# A minibinder against a Streptomyces DUF5753 protein

The binder covers an arginine-bearing, partly hydrophobic helix and the neighbouring loops of its target, a DUF5753 domain-containing protein from Streptomyces.

Target sequence: MRELAELEARAVELLHYRNHNIHGLLQTPEYAKALFETHQPALAPDVVDRETAARMSRKAVFDREPAPTLGFVQEQVTLERPIGGKMVLRRQLEHLLEVGQLRNVTLQVMPTDREDHAGMQGLVDVLKFADGTAIGRSDGAFNGRPVSSPRDLRILELRYGMIRAQALTPRESQAFIEHMLGRL

Starting binder: MSKFEEYVKMLQEEMGFDADAAHELGLILLGILSSGEPEELLERFRDNFLEVMSEEQFEKVSKKVLEDYR

A model of the two together, with the target as the first chain:
Amino acid sequence: MRELAELEARAVELLHYRNHNIHGLLQTPEYAKALFETHQPALAPDVVDRETAARMSRKAVFDREPAPTLGFVQEQVTLERPIGGKMVLRRQLEHLLEVGQLRNVTLQVMPTDREDHAGMQGLVDVLKFADGTAIGRSDGAFNGRPVSSPRDLRILELRYGMIRAQALTPRESQAFIEHMLGRL
Amino acid sequence: MSKFEEYVKMLQEEMGFDADAAHELGLILLGILSSGEPEELLERFRDNFLEVMSEEQFEKVSKKVLEDYR
Repeated sequence: MRELAELEARAVELLHYRNHNIHGLLQTPEYAKALFETHQPALAPDVVDRETAARMSRKAVFDREPAPTLGFVQEQVTLERPIGGKMVLRRQLEHLLEVGQLRNVTLQVMPTDREDHAGMQGLVDVLKFADGTAIGRSDGAFNGRPVSSPRDLRILELRYGMIRAQALTPRESQAFIEHMLGRL
Repeated sequence: MSKFEEYVKMLQEEMGFDADAAHELGLILLGILSSGEPEELLERFRDNFLEVMSEEQFEKVSKKVLEDYR
């Protein structure tokens, strides 16, 4: 976790696809706390509070100057699972709409009607740095291990591009989230 | 054999990609096939594909995906 936070803090471009939970940078404190409370074996309450605070501190990337580029694609089901209950989920979705309005943020939804898509095997991360280096991660073939070879990074970037192409556009995604809020 | 498995096999056995790269590229090709717009996506991402494979390899994967779409 500390290594991830340090990489995020340095990155100038951060690209993320998530199919299991809402990405940590997008989480509200209430959602994050509720998620930590589901951990097995159970975490002590003070550990939950510390982990929640640590996760919220990562959001400092949103306030950085110069602003990094942030890309998020969230699988629809991650926006439907009411971690923490419906009121926590409502506030979480409202937060997504707020973050999605930032000029440096692209937020997209991968709808459940995509039978197959380039993200089917799990998360994808690509972090790019000012010196032109990058690090990638994928649950697919790379089994979550860091990827830094130039060719494999280009493959991961291509996969992220395809995930984006199969997702709803940012405007469609905003409307989708607004519709979900109306149904809660 | 699923289309994903066919793509991975082709990438490994006929084009020499290692297992990890073939797996990742296989997911990309499956996404293109499933999109309903395979010709448009192959053209849109042509330059990105050419960063990771030869023109001959790209022509072969494109032909396979378009044949499967039809």

The target helix presents I155, L158 and M162 among R151, R154 and R159, while the loops supply D116 and F142. The binder has 70 residues, so every higher number belongs to the target. All structures and outcomes here come from computation, with no affinity ever measured. Each trial modifies the baseline, the best design so far.

## Trial 1

Q: What do D18L, in a binder loop, and A19G, in helix 2, do together?

A: Predicted binding is greatly reduced. Leucine gives up D18's salt bridge with target R151, and position 19 has no steady contact either way. Both the lost charge pair and glycine's tendency to loosen helices may contribute.

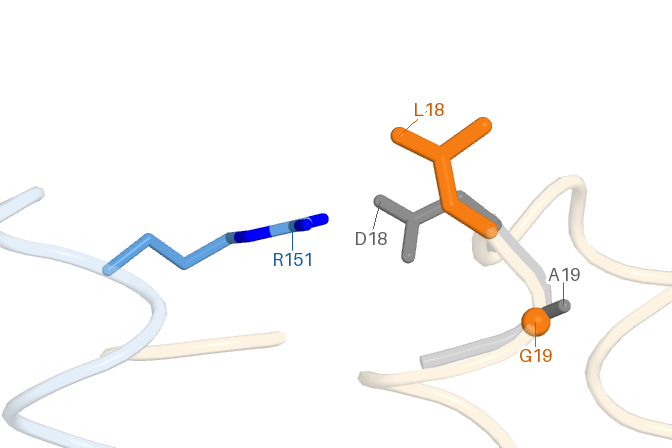
D18L and A19G near target R151, with old side chains gray, new ones orange and target residues blue. Dashes in these pictures mark polar contacts in a single prediction; a bond that most other predictions lack is treated as absent in the text.

## Trial 2

Q: How do I28D and G31N fare in helix 2?

A: They are predicted to be deleterious. D28 still touches target L158 and M162 and forms a salt bridge with R159. N31 meets H117 and A118 but loses glycine's backbone hydrogen bond to Q166. That loss, or a charge placed against hydrophobic residues, may outweigh the gains.

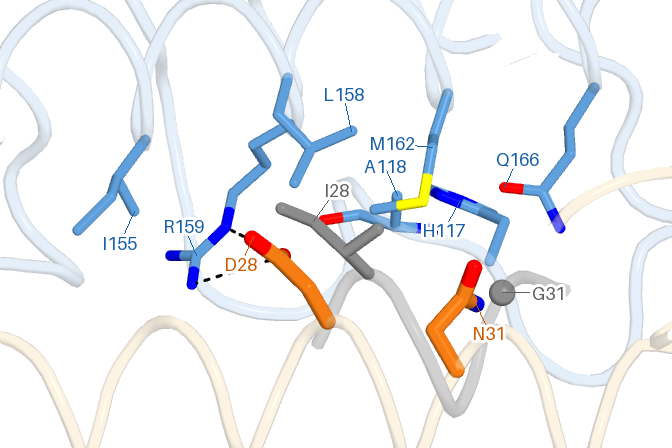
I28D and G31N with target H117, A118, L158, R159, M162 and Q166.

## Trial 3

Q: What follows from L25Q in helix 2 plus R44D in helix 3?

A: The pair is predicted to impair binding severely. In the baseline, L25 rests on target I155 and R44 only grazes A165. The variant cannot be placed reliably, so its contacts are unknown. Lost hydrophobic packing or the charge reversal could be responsible.

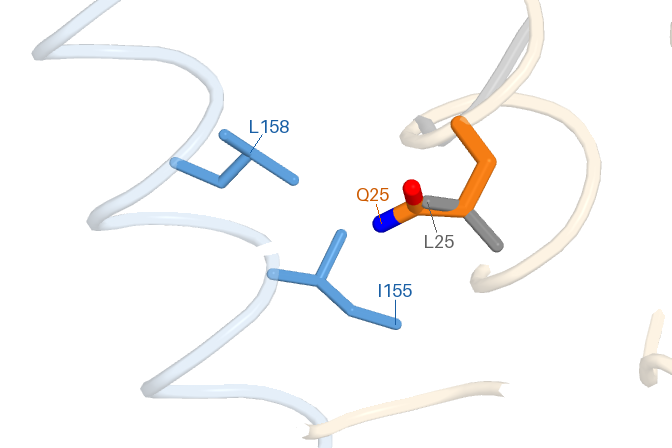
L25Q, laid onto the earlier design's pose, beside target I155 and L158.

## Trial 4

Q: What is the effect of F49Y in helix 3?

A: The variant is far inferior by the score. Either ring lies against target L158, and binder D20 gains a salt bridge with R145, so the contacts do not explain the drop. Perhaps the added hydroxyl is poorly accommodated.

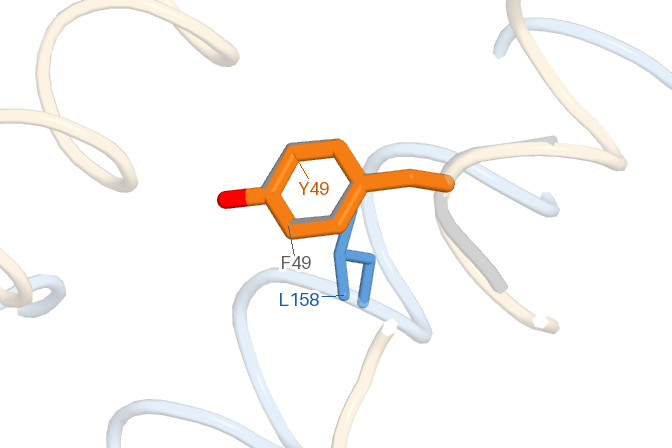
F49Y beside target L158.

## Trial 5

Q: How does the design respond to E24Q in helix 2?

A: Predicted binding is improved, and E24Q enters the baseline. Glutamine stays against target F142 and I155, exchanges the R159 salt bridge for a hydrogen bond, and loses hydrogen bonds to S138 and the A141 backbone. A neutral amide may be easier to bury in this partly hydrophobic site than a carboxylate.

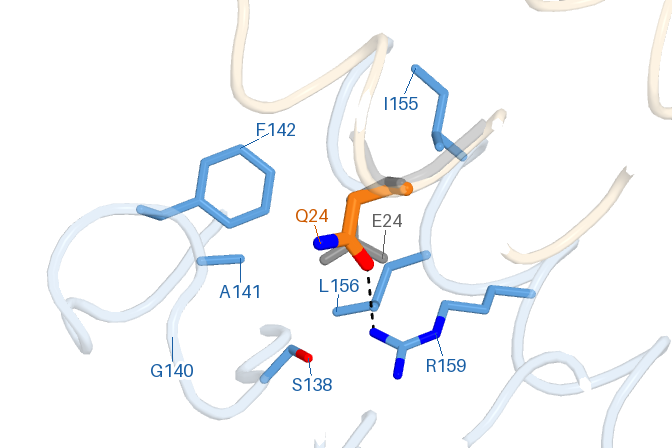
E24Q among target S138, A141, F142, I155 and R159.

## Trial 6

Q: What comes of the loop mutation E37N together with N48S in helix 3?

A: The pair is predicted to be beneficial, and both are kept. Position 37 has no steady target contact before or after, and position 48 still only brushes L158. Binder S34 loses a hydrogen bond to the D116 backbone. These contacts leave the gain unexplained.

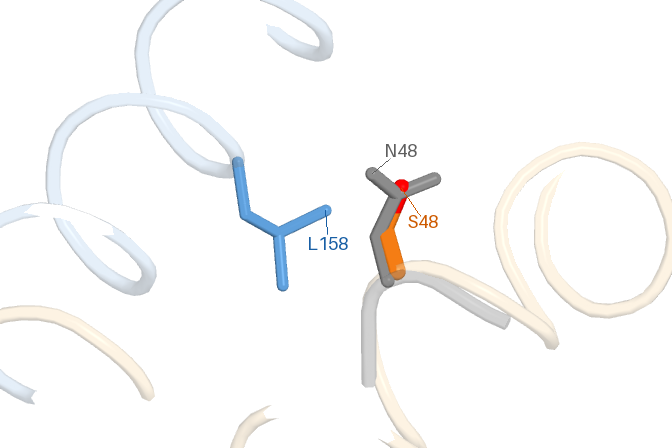
N48S near target L158.

## Trial 7

Q: What does F17L do in the loop before helix 2?

A: Predicted binding is sharply reduced. Both side chains merely skim target R151, so the interface offers no clear cause. The aromatic ring may support the binder's own fold.

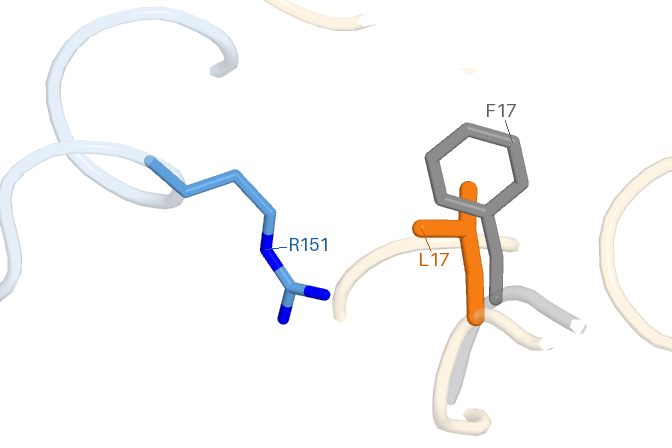
F17L near target R151.

## Trial 8

Q: How does S34V in helix 2 compare with the baseline?

A: It is much inferior by the score. Contact shifts from target D116 to E115, and binder L27 loses A118, Q121 and R159. A branched, nonpolar side chain beside this acidic loop may displace the helix.

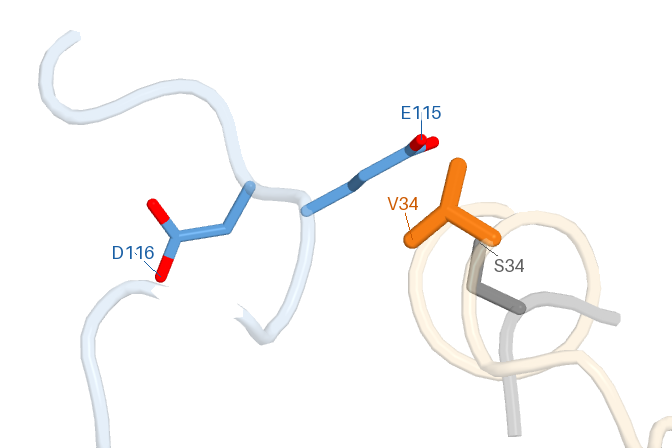
S34V with target E115 and D116.

## Trial 9

Q: What happens with H23K in helix 2 and F49E in helix 3?

A: They are predicted to be strongly deleterious. Baseline H23 touches target Q121 and F49 touches L158, but the variant yields no trustworthy binding arrangement. A carboxylate facing leucine is a plausible cause, although H23K may also matter.

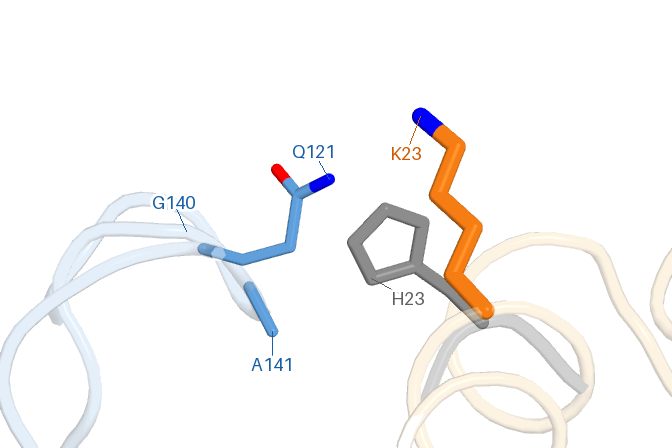
H23K with target Q121, G140 and A141.

## Trial 10

Q: What results from E51S in helix 3?

A: Predicted binding is essentially unchanged, and the baseline keeps E51. Packing against target R154 gives way to a hydrogen bond from the binder backbone, while S48 settles against L158. The glutamate side chain appears dispensable.

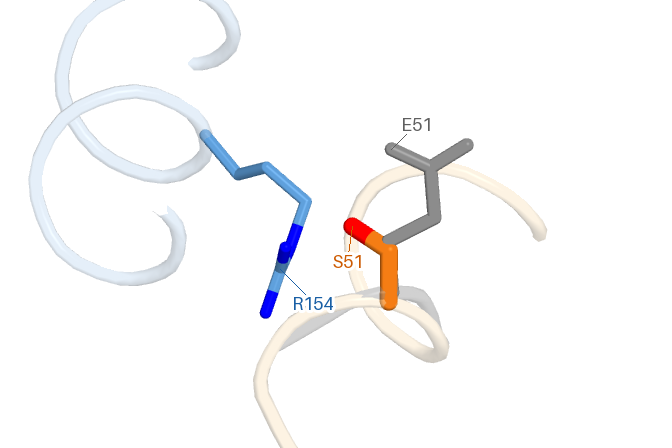
E51S beside target R154.

## Trial 11

Q: How do M15L in helix 1 and L41M in helix 3 fare?

A: The variant is superior by the score and becomes the baseline. Position 15 makes no steady target contact in either form, and M41 meets M162 as leucine does. Flexible methionine may fit better there, or L15 may help the fold; the trial cannot separate them.

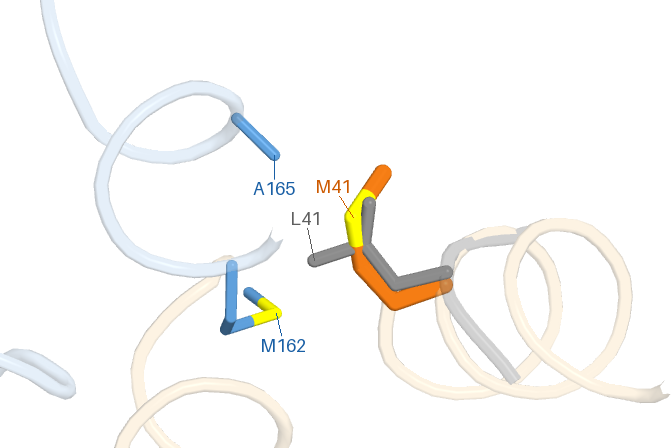
L41M with target M162 and A165.

## Trial 12

Q: What do L27M and S35N do in helix 2?

A: They are predicted to impair binding greatly. M27 retains target Q121 and R159 but loses A118. Whereas S35 hardly reaches M162, N35 hydrogen-bonds to the E115 and D116 backbones. The new bonds may come at the cost of a poorer fit against this loop.

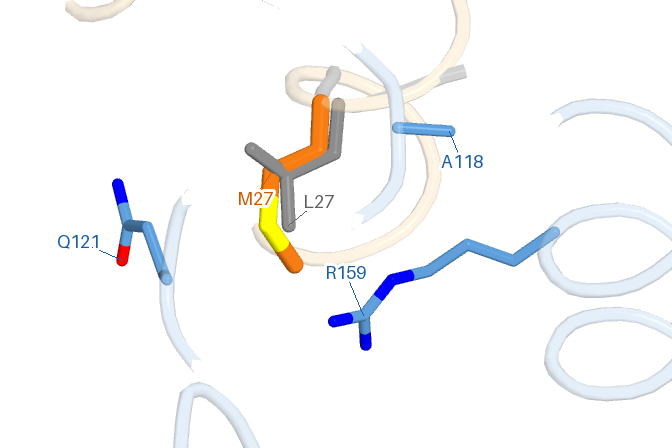
L27M among target A118, Q121 and R159.

## Trial 13

Q: What happens when F17L is paired with V52M in helix 3?

A: Predicted binding is greatly reduced. L17 keeps contact with target R151, and M52 with R154 and I155. Elsewhere, Q24 loses I155 and L27 loses A118, though E51 gains a salt bridge with R154. Given trial 7, F17L could account for the drop, leaving V52M's effect uncertain.

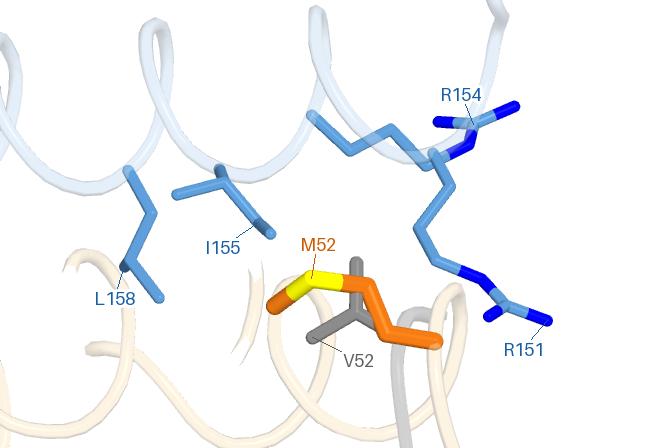
V52M with target R151, R154, I155 and L158.

## Trial 14

Q: What is the effect of I32L with S34K in helix 2?

A: By the score, this design is far inferior. L32 preserves the contact with target M162, and K34 keeps D116 while adding a salt bridge with E115. These contacts do not explain the decline, though lysine's bulk or leucine's different shape might.

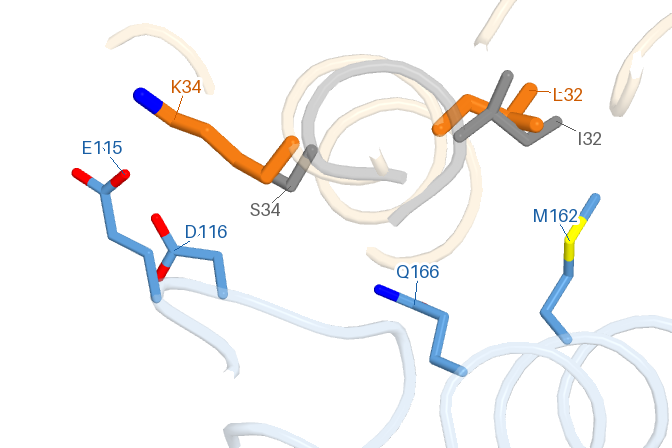
S34K and I32L with target E115, D116, M162 and Q166.

## Trial 15

Q: How does helix 2 respond to Q24M and S34D?

A: The combination is predicted to be highly deleterious. M24 adds packing against target A141 and L156 but loses the R159 hydrogen bond. D34 sits near the like-charged E115, and L27 trades its three partners for M120. Both repulsion and the missing bond may count.

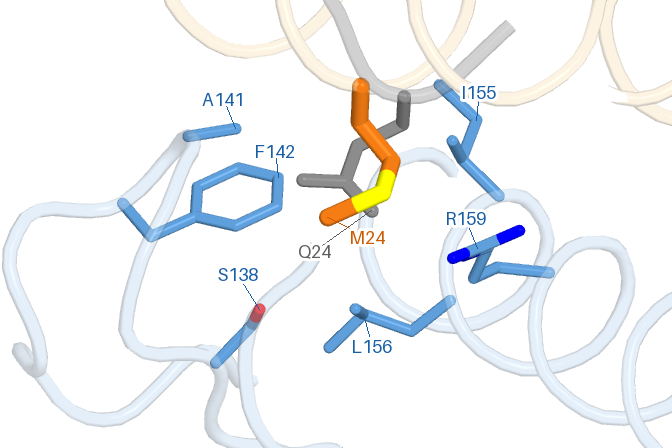
Q24M among target A141, F142, I155, L156 and R159.

## Trial 16

Q: What if Q24M is combined with S35N instead?

A: Predicted binding is steeply reduced. M24 again reaches target A141 and L156, but both it and L27 lose R159. Position 35 grazes Q166 in place of M162. Disengaging R159 is a plausible cause, although neither mutation is tested alone.

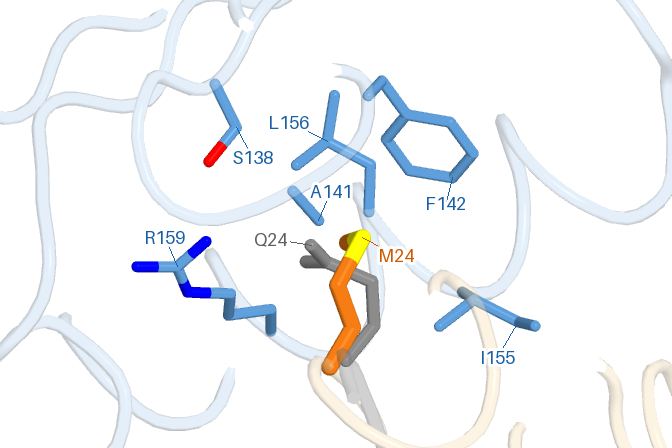
Q24M with target S138, A141, F142, I155, L156 and R159.

## Trial 17

Q: What does D20V do early in helix 2?

A: It is predicted to impair binding. Valine still touches target F142 but loses aspartate's hydrogen bond to that residue's backbone. A new bond from Q24 to the D152 backbone apparently does not compensate.

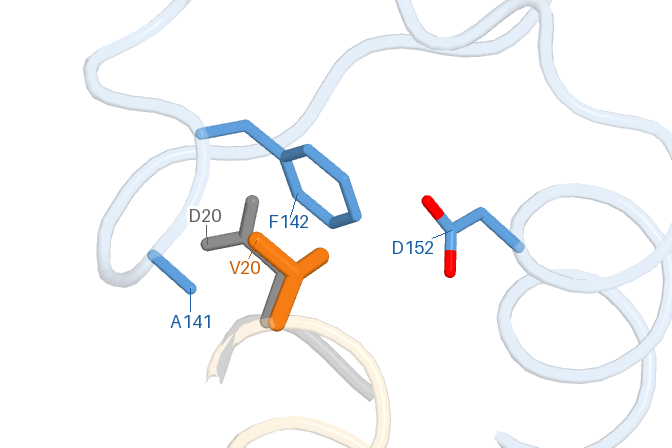
D20V with target A141, F142 and D152.

## What this target wants from a binder

The best design carries M15L, E24Q, E37N, L41M and N48S. Its modelled interface is confident, and its predicted binding is greatly improved over the start.

Final binder: MSKFEEYVKMLQEELGFDADAAHQLGLILLGILSSGNPEEMLERFRDSFLEVMSEEQFEKVSKKVLEDYR

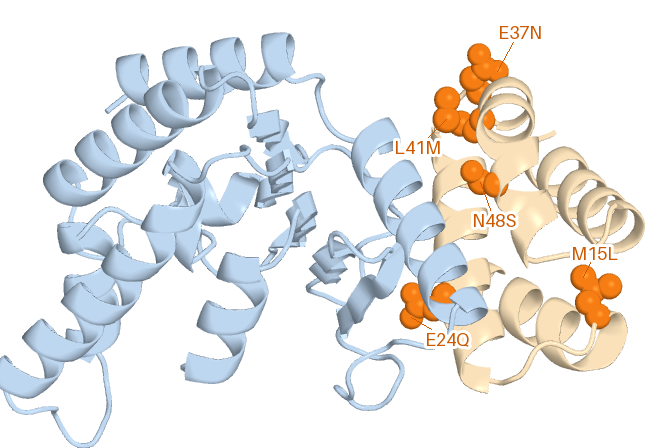
The final complex, with the target pale blue, the binder pale orange and side chains that differ from the start as orange spheres.

The predictions favor a hydrophobic binder face of L25, I28, I32, M41, F45, F49 and V52 over target I155, L158 and M162, with L27 spanning A118, Q121 and R159. Around it they favor neutral, polar Q24 bonding to R159, D20 bonding to the F142 backbone, and small G31 and S34 beside Q166 and D116. They also favor retaining F17 and probably D18, while position 51 tolerates serine.

Single mutations argue against leucine at 17, valine at 20 or 34, and tyrosine at 49. Less directly, paired mutations argue against polar or charged residues at 25, 28 and 49, methionine at 24, and charge at 34. An extra salt bridge is not enough to improve predicted binding at this surface.